The target is a GYD domain-containing protein from a Chloroflexota bacterium.

Target sequence: MSTRVALIVIGTFKQDWFGLAPVAQSDFVARVGKIADAAGLEPQTGYRLTATPGAFLEVWEGADRTAVDQAVRELQAMGYTRYIDARWLIGEREVGEPKVRASRSTNGPKVRRR

Starting nanobody, numbered sequentially along the chain: QVQLQESGGGLVQAGGSLRLSCAASGNIERFPAMGWYRQAPGKEREFVASITRGGSTKYADSVKGRFTISRDNAKNTVYLQMNSLKPEDTAVYYCAVFKSPLAEFLGLPDYWGQGTQVTVSS

This is the structural model for those sequences.
Amino acid sequence: MSTRVALIVIGTFKQDWFGLAPVAQSDFVARVGKIADAAGLEPQTGYRLTATPGAFLEVWEGADRTAVDQAVRELQAMGYTRYIDARWLIGEREVGEPKVRASRSTNGPKVRRR
Amino acid sequence: QVQLQESGGGLVQAGGSLRLSCAASGNIERFPAMGWYRQAPGKEREFVASITRGGSTKYADSVKGRFTISRDNAKNTVYLQMNSLKPEDTAVYYCAVFKSPLAEFLGLPDYWGQGTQVTVSS
């Protein structure tokens, strides 16, 4: 089982977005979805951010860092940031330190950990 | 690619009820949201209701309190229960899928069904 990688996008629509005809807005959204699909990204969740009009957060998950990096490059190449002021955050699942069977005894020097 | 098939439309008297179904060809838990839109003759397609993967719902003001959207993940199906129907509800009803949170936020569905006719007579 491989560790999956998150792509978090925090974005705010820019003025140029609002100048697009409705069909161009739909084409943009469809192209974003196609790029995500091609990279194998799965949509996880999204939020409208309430402090700033037009701001949003969305989370995607991919198989590995390479898939996420490729998707970001393609989104940037297609002009994503002309319409969205975007901050890209990439995260890996953070698991606590691997569970090693730990001694529960703290009573003495018979535990040889350092 | 997902395919969407609506069913349950028909002719009903004002005050009556109908339940629309939208069966999806894929696992609907993958999608952030699904919804229903409608288009009356000579009008633009308008939002009716949506439901997120987490179960949160939204409704157009004109249908609040009368329509209920729900989902059955095991059947890959989304439903629209329409009560207290009015002649103004007459339209072709379309099932819709939002493939991304961005699509949902913008109200711009990625996939549409073929539509089912609902006719409410007075």

All the structures and binding effects here are inferred by computation, and none has been measured.

We begin with L102Y and F105M, both in the binder's CDR3, and their predicted effect on binding is detrimental. In the starting design, L102 rests against the target's F13 and F56, with a backbone hydrogen bond to E58. F105 lies against target residues R48 and F56 and hydrogen-bonds to R48 through its backbone. The variant cannot be placed reliably on the target, so we have no new contacts to inspect and cannot say which substitution is responsible. The starting design remains the running best.

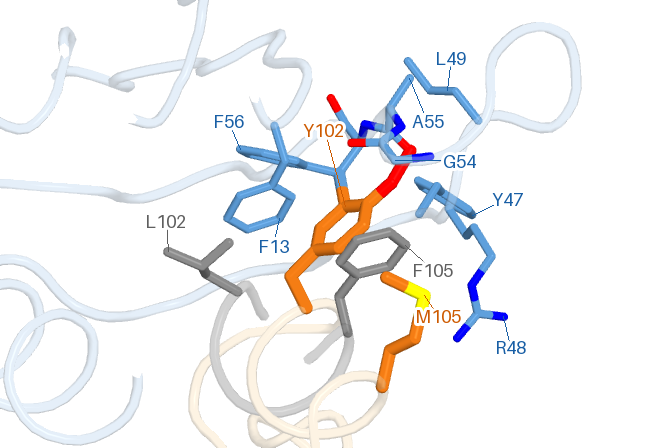
L102Y and F105M near target residues F13, R48 and F56, with old side chains in gray, new ones in orange and the target in blue. In every panel, a dashed line is a polar contact in that particular model; some don't hold up in repeat predictions, and the text doesn't count them.

Owing to the next pair, L106F and Y111M in CDR3, the complex is predicted to weaken. The binder's L106 sits against the target's F13 and W17, while Y111 only grazes the target's D37. Again no dependable pose emerges. A rigid ring may fit between those aromatic residues less easily than leucine, but this step doesn't test that alone. We keep neither substitution.

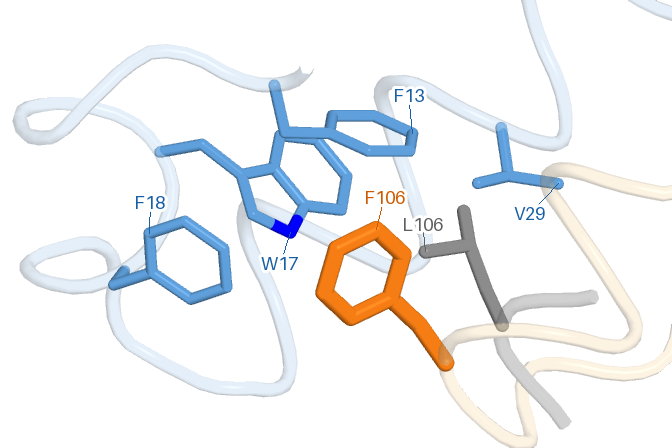
L106F beside target residues F13, W17, F18 and V29.

Under F105I, made on its own, the modelled interface becomes much stronger. Isoleucine preserves the backbone hydrogen bond and the contact with the target's R48, and gives up F56 for G46 and Y47. Nearby, the binder's P101 trades target G46 for P43. A compact, branched side chain may settle along this strand more comfortably than a phenyl ring. This design becomes the running best.

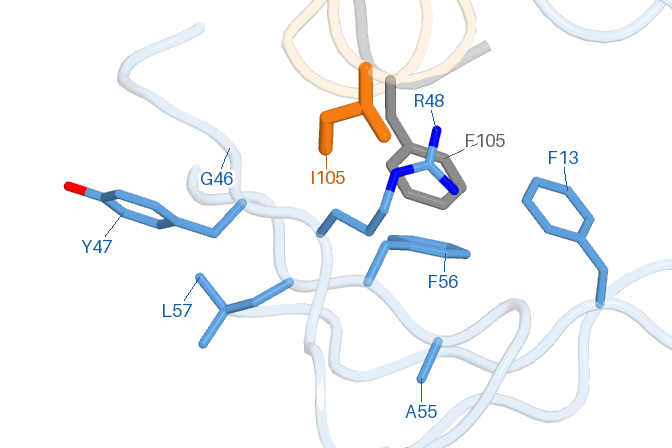
F105I with target residues G46, Y47, R48 and F56.

Next, P32Y in CDR1 and P101F in CDR3 leave the binder's predicted hold far tighter than that of the running best. Y32 keeps proline's contact with the target's P43 and reaches T45 too. P101 lay against target residues P43, T45, E58 and W60, whereas F101 covers G46, Y47 and E58 and makes a backbone hydrogen bond to E58. Replacing proline frees a backbone NH, and glycine leaves room for a ring to lie close to the strand, so both features may help.

The neighbors adjust as well. The binder's R30 settles against target G40 and E42, R53 loses its hydrogen bond to the Q44 backbone, and I105 cedes G46 and Y47. We can't divide the credit between the substitutions, and we carry both forward.

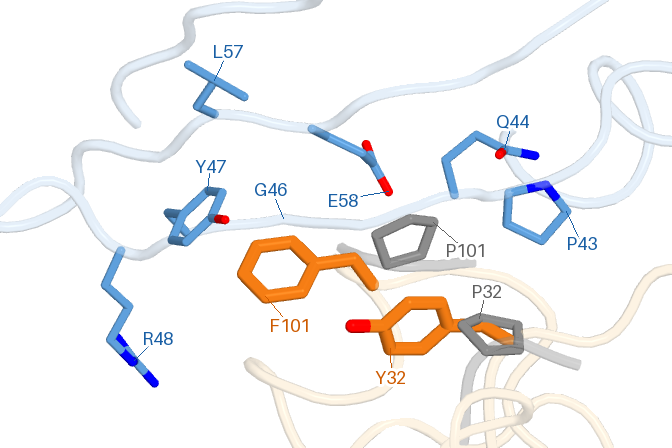
P32Y and P101F with target residues P43, G46, Y47 and E58.

For this binder, F101L is predicted to hinder binding. Leucine retains the target's G46 and the backbone bond to E58, but touches F56 in place of Y47. The binder's L102 loses its own bond to E58, and R30 lets go of G40 and E42, though R53 gains contact with P43. Being hydrophobic is apparently not enough here, so F101 stays.

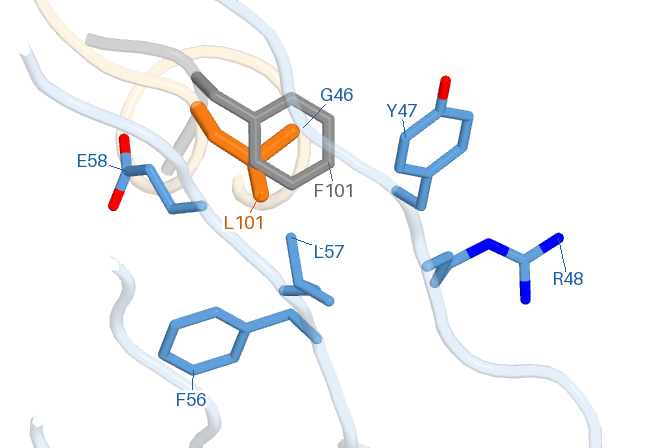
F101L with target residues G46, Y47, F56 and E58.

Given N27Y in CDR1, the variant is expected to bind about as well as the running best. Asparagine only brushes the target's D37, and tyrosine finds no lasting partner. The binder's R30 picks up a hydrogen bond to the target's G40 backbone, with no clear benefit. Position 27 seems peripheral, and we leave it as it was.

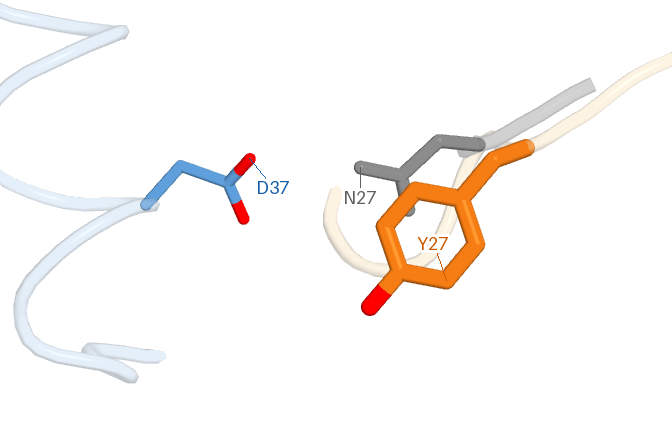
N27Y near target residue D37.

The computed effect of L102W on binding is severely detrimental. Tryptophan keeps leucine's partners on the target, F13 and F56, still hydrogen-bonds to E58, and adds F28, V29 and V32. Elsewhere, the binder's R30 stops resting on target E42, and L108 leaves S26. Notice that touching more of the target need not mean fitting it better. The large ring may crowd this pocket and displace the loops. We retain leucine.

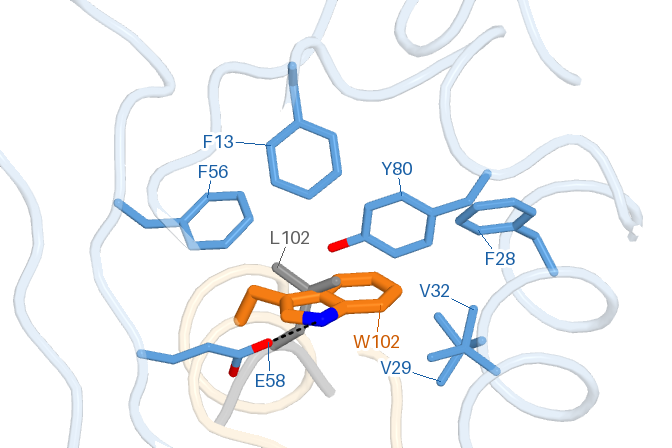
L102W among target residues F13, F28, V29, V32, F56 and E58.

Owing to F101V, the modelled complex weakens. Valine touches the target's T45, G46 and E58, but lacks both the Y47 contact and the backbone hydrogen bond that phenylalanine makes. The binder's Y32 gains target Q44, which doesn't make up the difference. Valine is probably too short to cover this patch, and the running best stands.

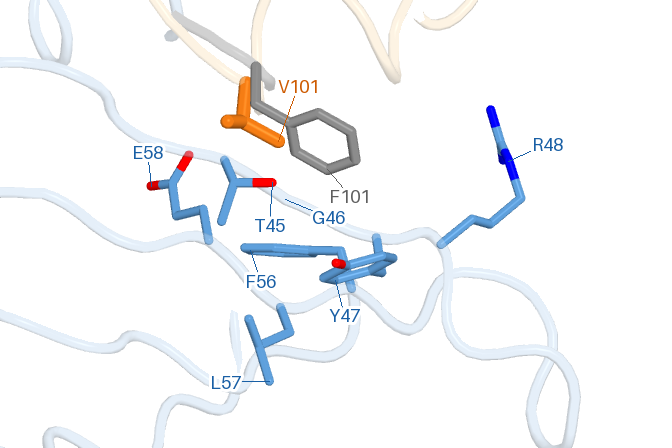
F101V with target residues T45, G46, Y47 and E58.

Under K99R and F101I together, both in CDR3, the interface is predicted to become weaker. Arginine preserves lysine's salt bridge to the target's D37 but no longer nestles against it. Isoleucine lies on target P43, T45, G46 and E58, missing Y47. The backbone bonds from binder positions 101 and 102 to E58 both disappear, while I105 gains contact with R48. The resemblance to valine points toward position 101, although arginine may contribute. Neither is kept.

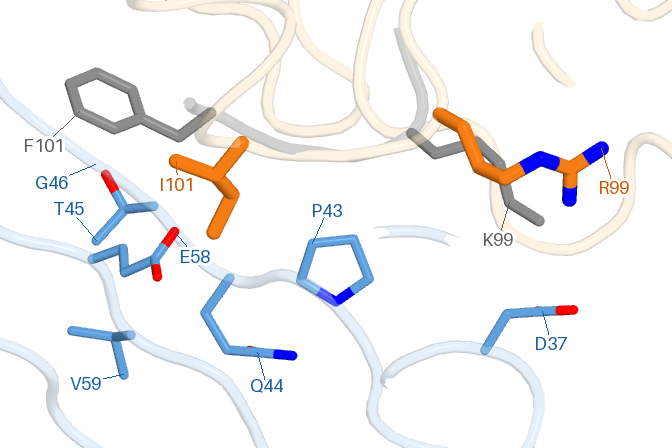
K99R and F101I with target residues D37, P43, T45, G46 and E58.

Back in CDR1, F31L and Y32W leave the predicted hold on the target about as it was. Either residue at position 31 just skims the target's P43. Tryptophan at 32 keeps tyrosine's contacts with P43 and T45 and adds Q44. This stretch of strand seems to accept either aromatic side chain, and we stay with F31 and Y32.

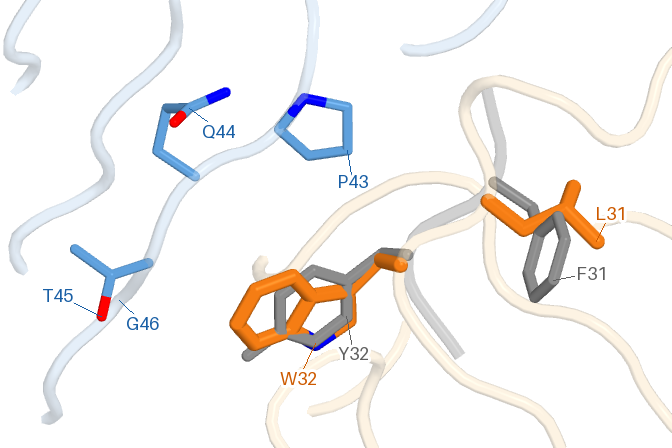
F31L and Y32W along target residues P43, Q44 and T45.

For this binder, combining L102Y with D110K in CDR3 is predicted to hinder binding greatly. D110 sits at the fringe of the target's V29 and A30, while L102 fills the space by F13 and F56. The variant yields no trustworthy pose. A bulky, polar ring at 102 is a plausible culprit after what we saw with tryptophan, but the charge reversal could matter too. We drop both.

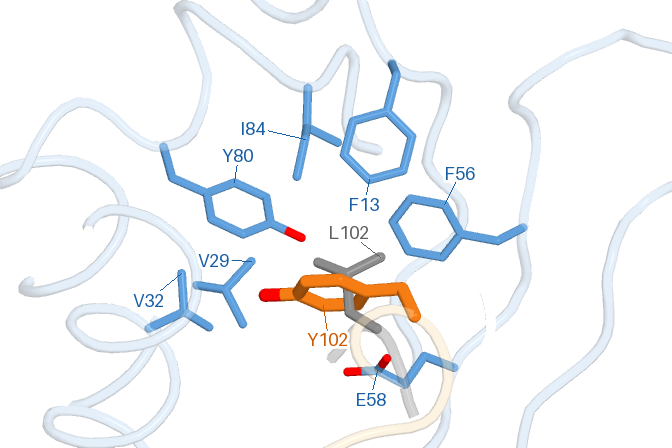
L102Y among target residues F13, V29, V32, F56 and E58.

Given S100D in CDR3, we expect binding to fall far short of the running best. Aspartate touches the target's W60, as serine does, but brings a negative charge close to the target's E58. The binder's L102 loses its backbone bond to E58, while F101 gains contact with F56. Repulsion between the carboxylates probably unsettles the loop, so serine stays.

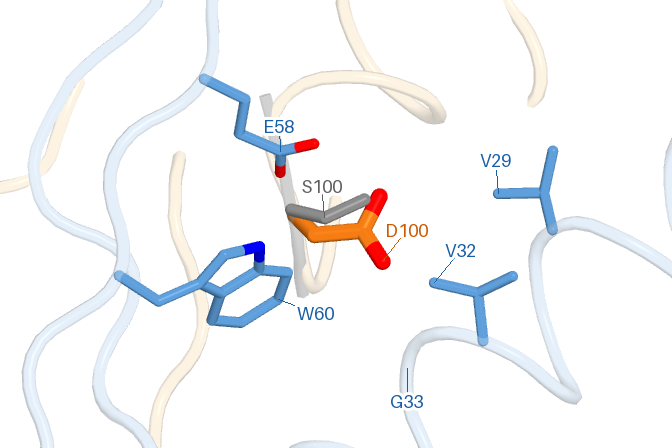
S100D near target residues V29, G33, E58 and W60.

The predicted effect of K99L and L108Y, both in CDR3, is favorable. Leucine at 99 gives up the salt bridge to the target's D37 and lies against G33 and K34 on the same helix. L108 touched target W17, Q25, S26 and V29, while tyrosine keeps Q25 and S26 and adds a hydrogen bond to Q25. The binder's Y111 now meets K34, and R30 releases G40 and E42. A closer fit along the helix may outweigh the lost charge pair, though neither substitution is tested alone. Both enter the new running best.

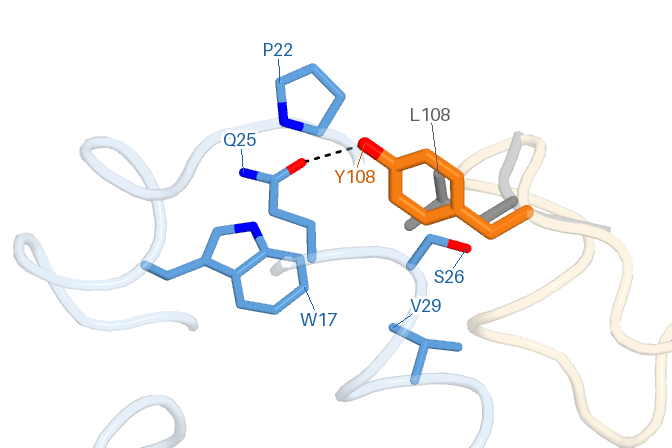
L108Y with target residues W17, Q25, S26 and V29.

Owing to S100R, the complex is predicted to weaken sharply. Serine tucks against the target's W60, and with arginine there is no reliable pose to examine. A positive charge might seem a good match for the nearby E58, but the long side chain probably lacks room. With aspartate also faring badly, this looks like a place for something small and uncharged, and we keep serine.

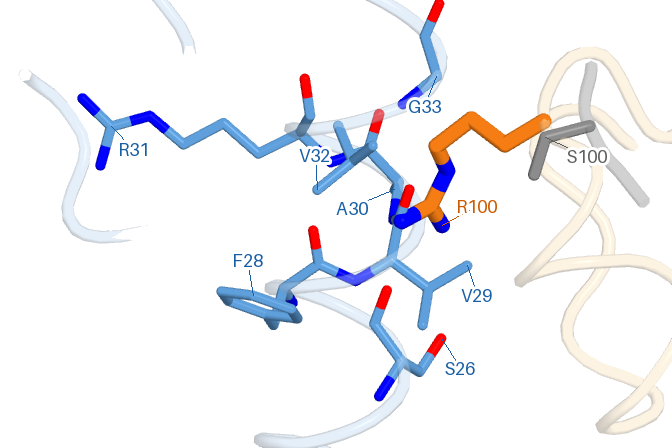
S100R, with the variant laid onto the earlier design's pose, near target residues V29, V32 and G33.

Under L102F and L106M, the computed interface becomes much weaker. Phenylalanine retains the target's F13 and F56 and reaches V29, but presses on E58 without leucine's backbone hydrogen bond. Methionine keeps target W17 and exchanges F13 for V29, while the binder's L99 gains D37. This fits the idea that rings suit position 102 poorly, although methionine may share the blame. Both leucines remain.

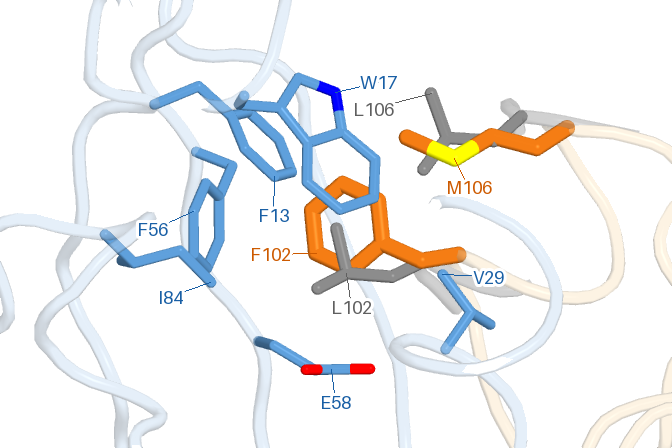
L102F and L106M with target residues F13, W17, V29, F56 and E58.

F101N leaves the predicted hold looser than that of the running best. Asparagine maintains the contacts with the target's G46 and E58, including the backbone hydrogen bond, and the binder's L102 now also leans on E58. But Y47 is lost, as with leucine, valine and isoleucine. The ring's reach across the strand therefore seems to matter, and F101 is retained.

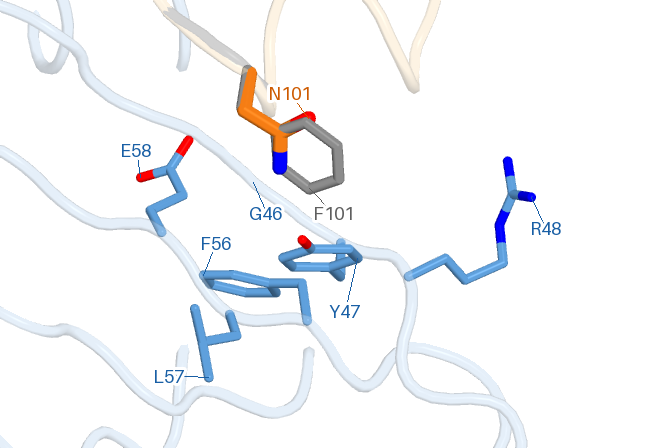
F101N with target residues G46, Y47 and E58.

For this binder, S100A with L102A is expected to hinder binding severely. Alanine at 100 still touches the target's W60. Alanine at 102 loses F13 and F56 and hardly reaches E58, and the backbone bonds to E58 from both 101 and 102 vanish. An underfilled pocket is the likelier explanation, though serine's hydroxyl is removed at the same time. We take neither substitution.

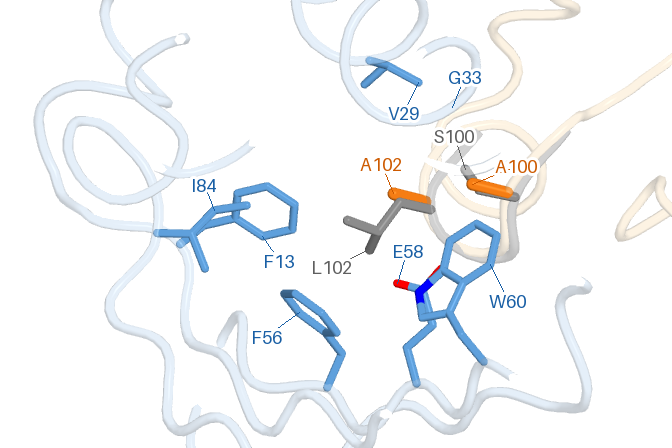
S100A and L102A with target residues F13, F56, E58 and W60.

The best design overall, then, carries P32Y, K99L, P101F, F105I and L108Y. It is predicted to bind far better than the starting nanobody, and its interface is modelled with confidence.

Final sequence: QVQLQESGGGLVQAGGSLRLSCAASGNIERFYAMGWYRQAPGKEREFVASITRGGSTKYADSVKGRFTISRDNAKNTVYLQMNSLKPEDTAVYYCAVFLSFLAEILGYPDYWGQGTQVTVSS

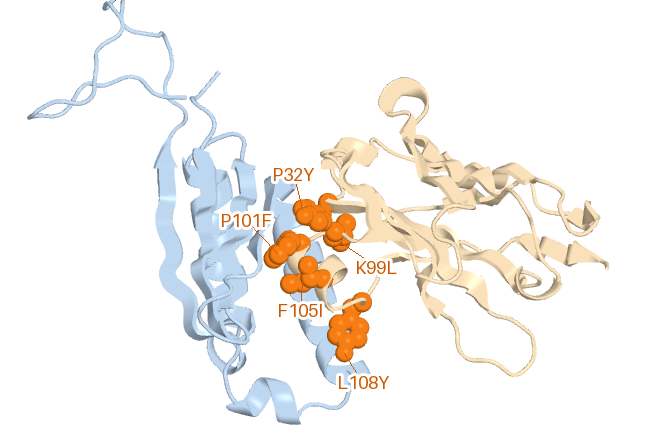
The whole final complex, with the target in pale blue, the binder in pale orange and side chains that differ from the start as orange spheres.

So what does this target want? The predictions favor a closely fitted CDR3, with phenylalanine at 101 across the target's G46 and Y47, leucine at 102 against F13 and F56, and backbone hydrogen bonds from both to E58. They favor a small, neutral serine at 100 beside W60, leucine at 106 against F13 and W17, and isoleucine over phenylalanine at 105, although I105 is not among the final design's main contacts.

Along the target's helix, they favor leucine at 99 paired with tyrosine at 108, which hydrogen-bonds to Q25, while the binder's Y111 rests on K34. An aromatic residue at binder position 32 suits target P43 and T45. The binder's R30 and R53, never varied, end up in salt bridges with target D37 and E42, respectively.

The predictions argue against either charge at 100, against smaller side chains at 101, and against rings or alanine at 102, where only tryptophan is tested alone. On this surface, a side chain of the right size and shape appears to count for more than extra contacts.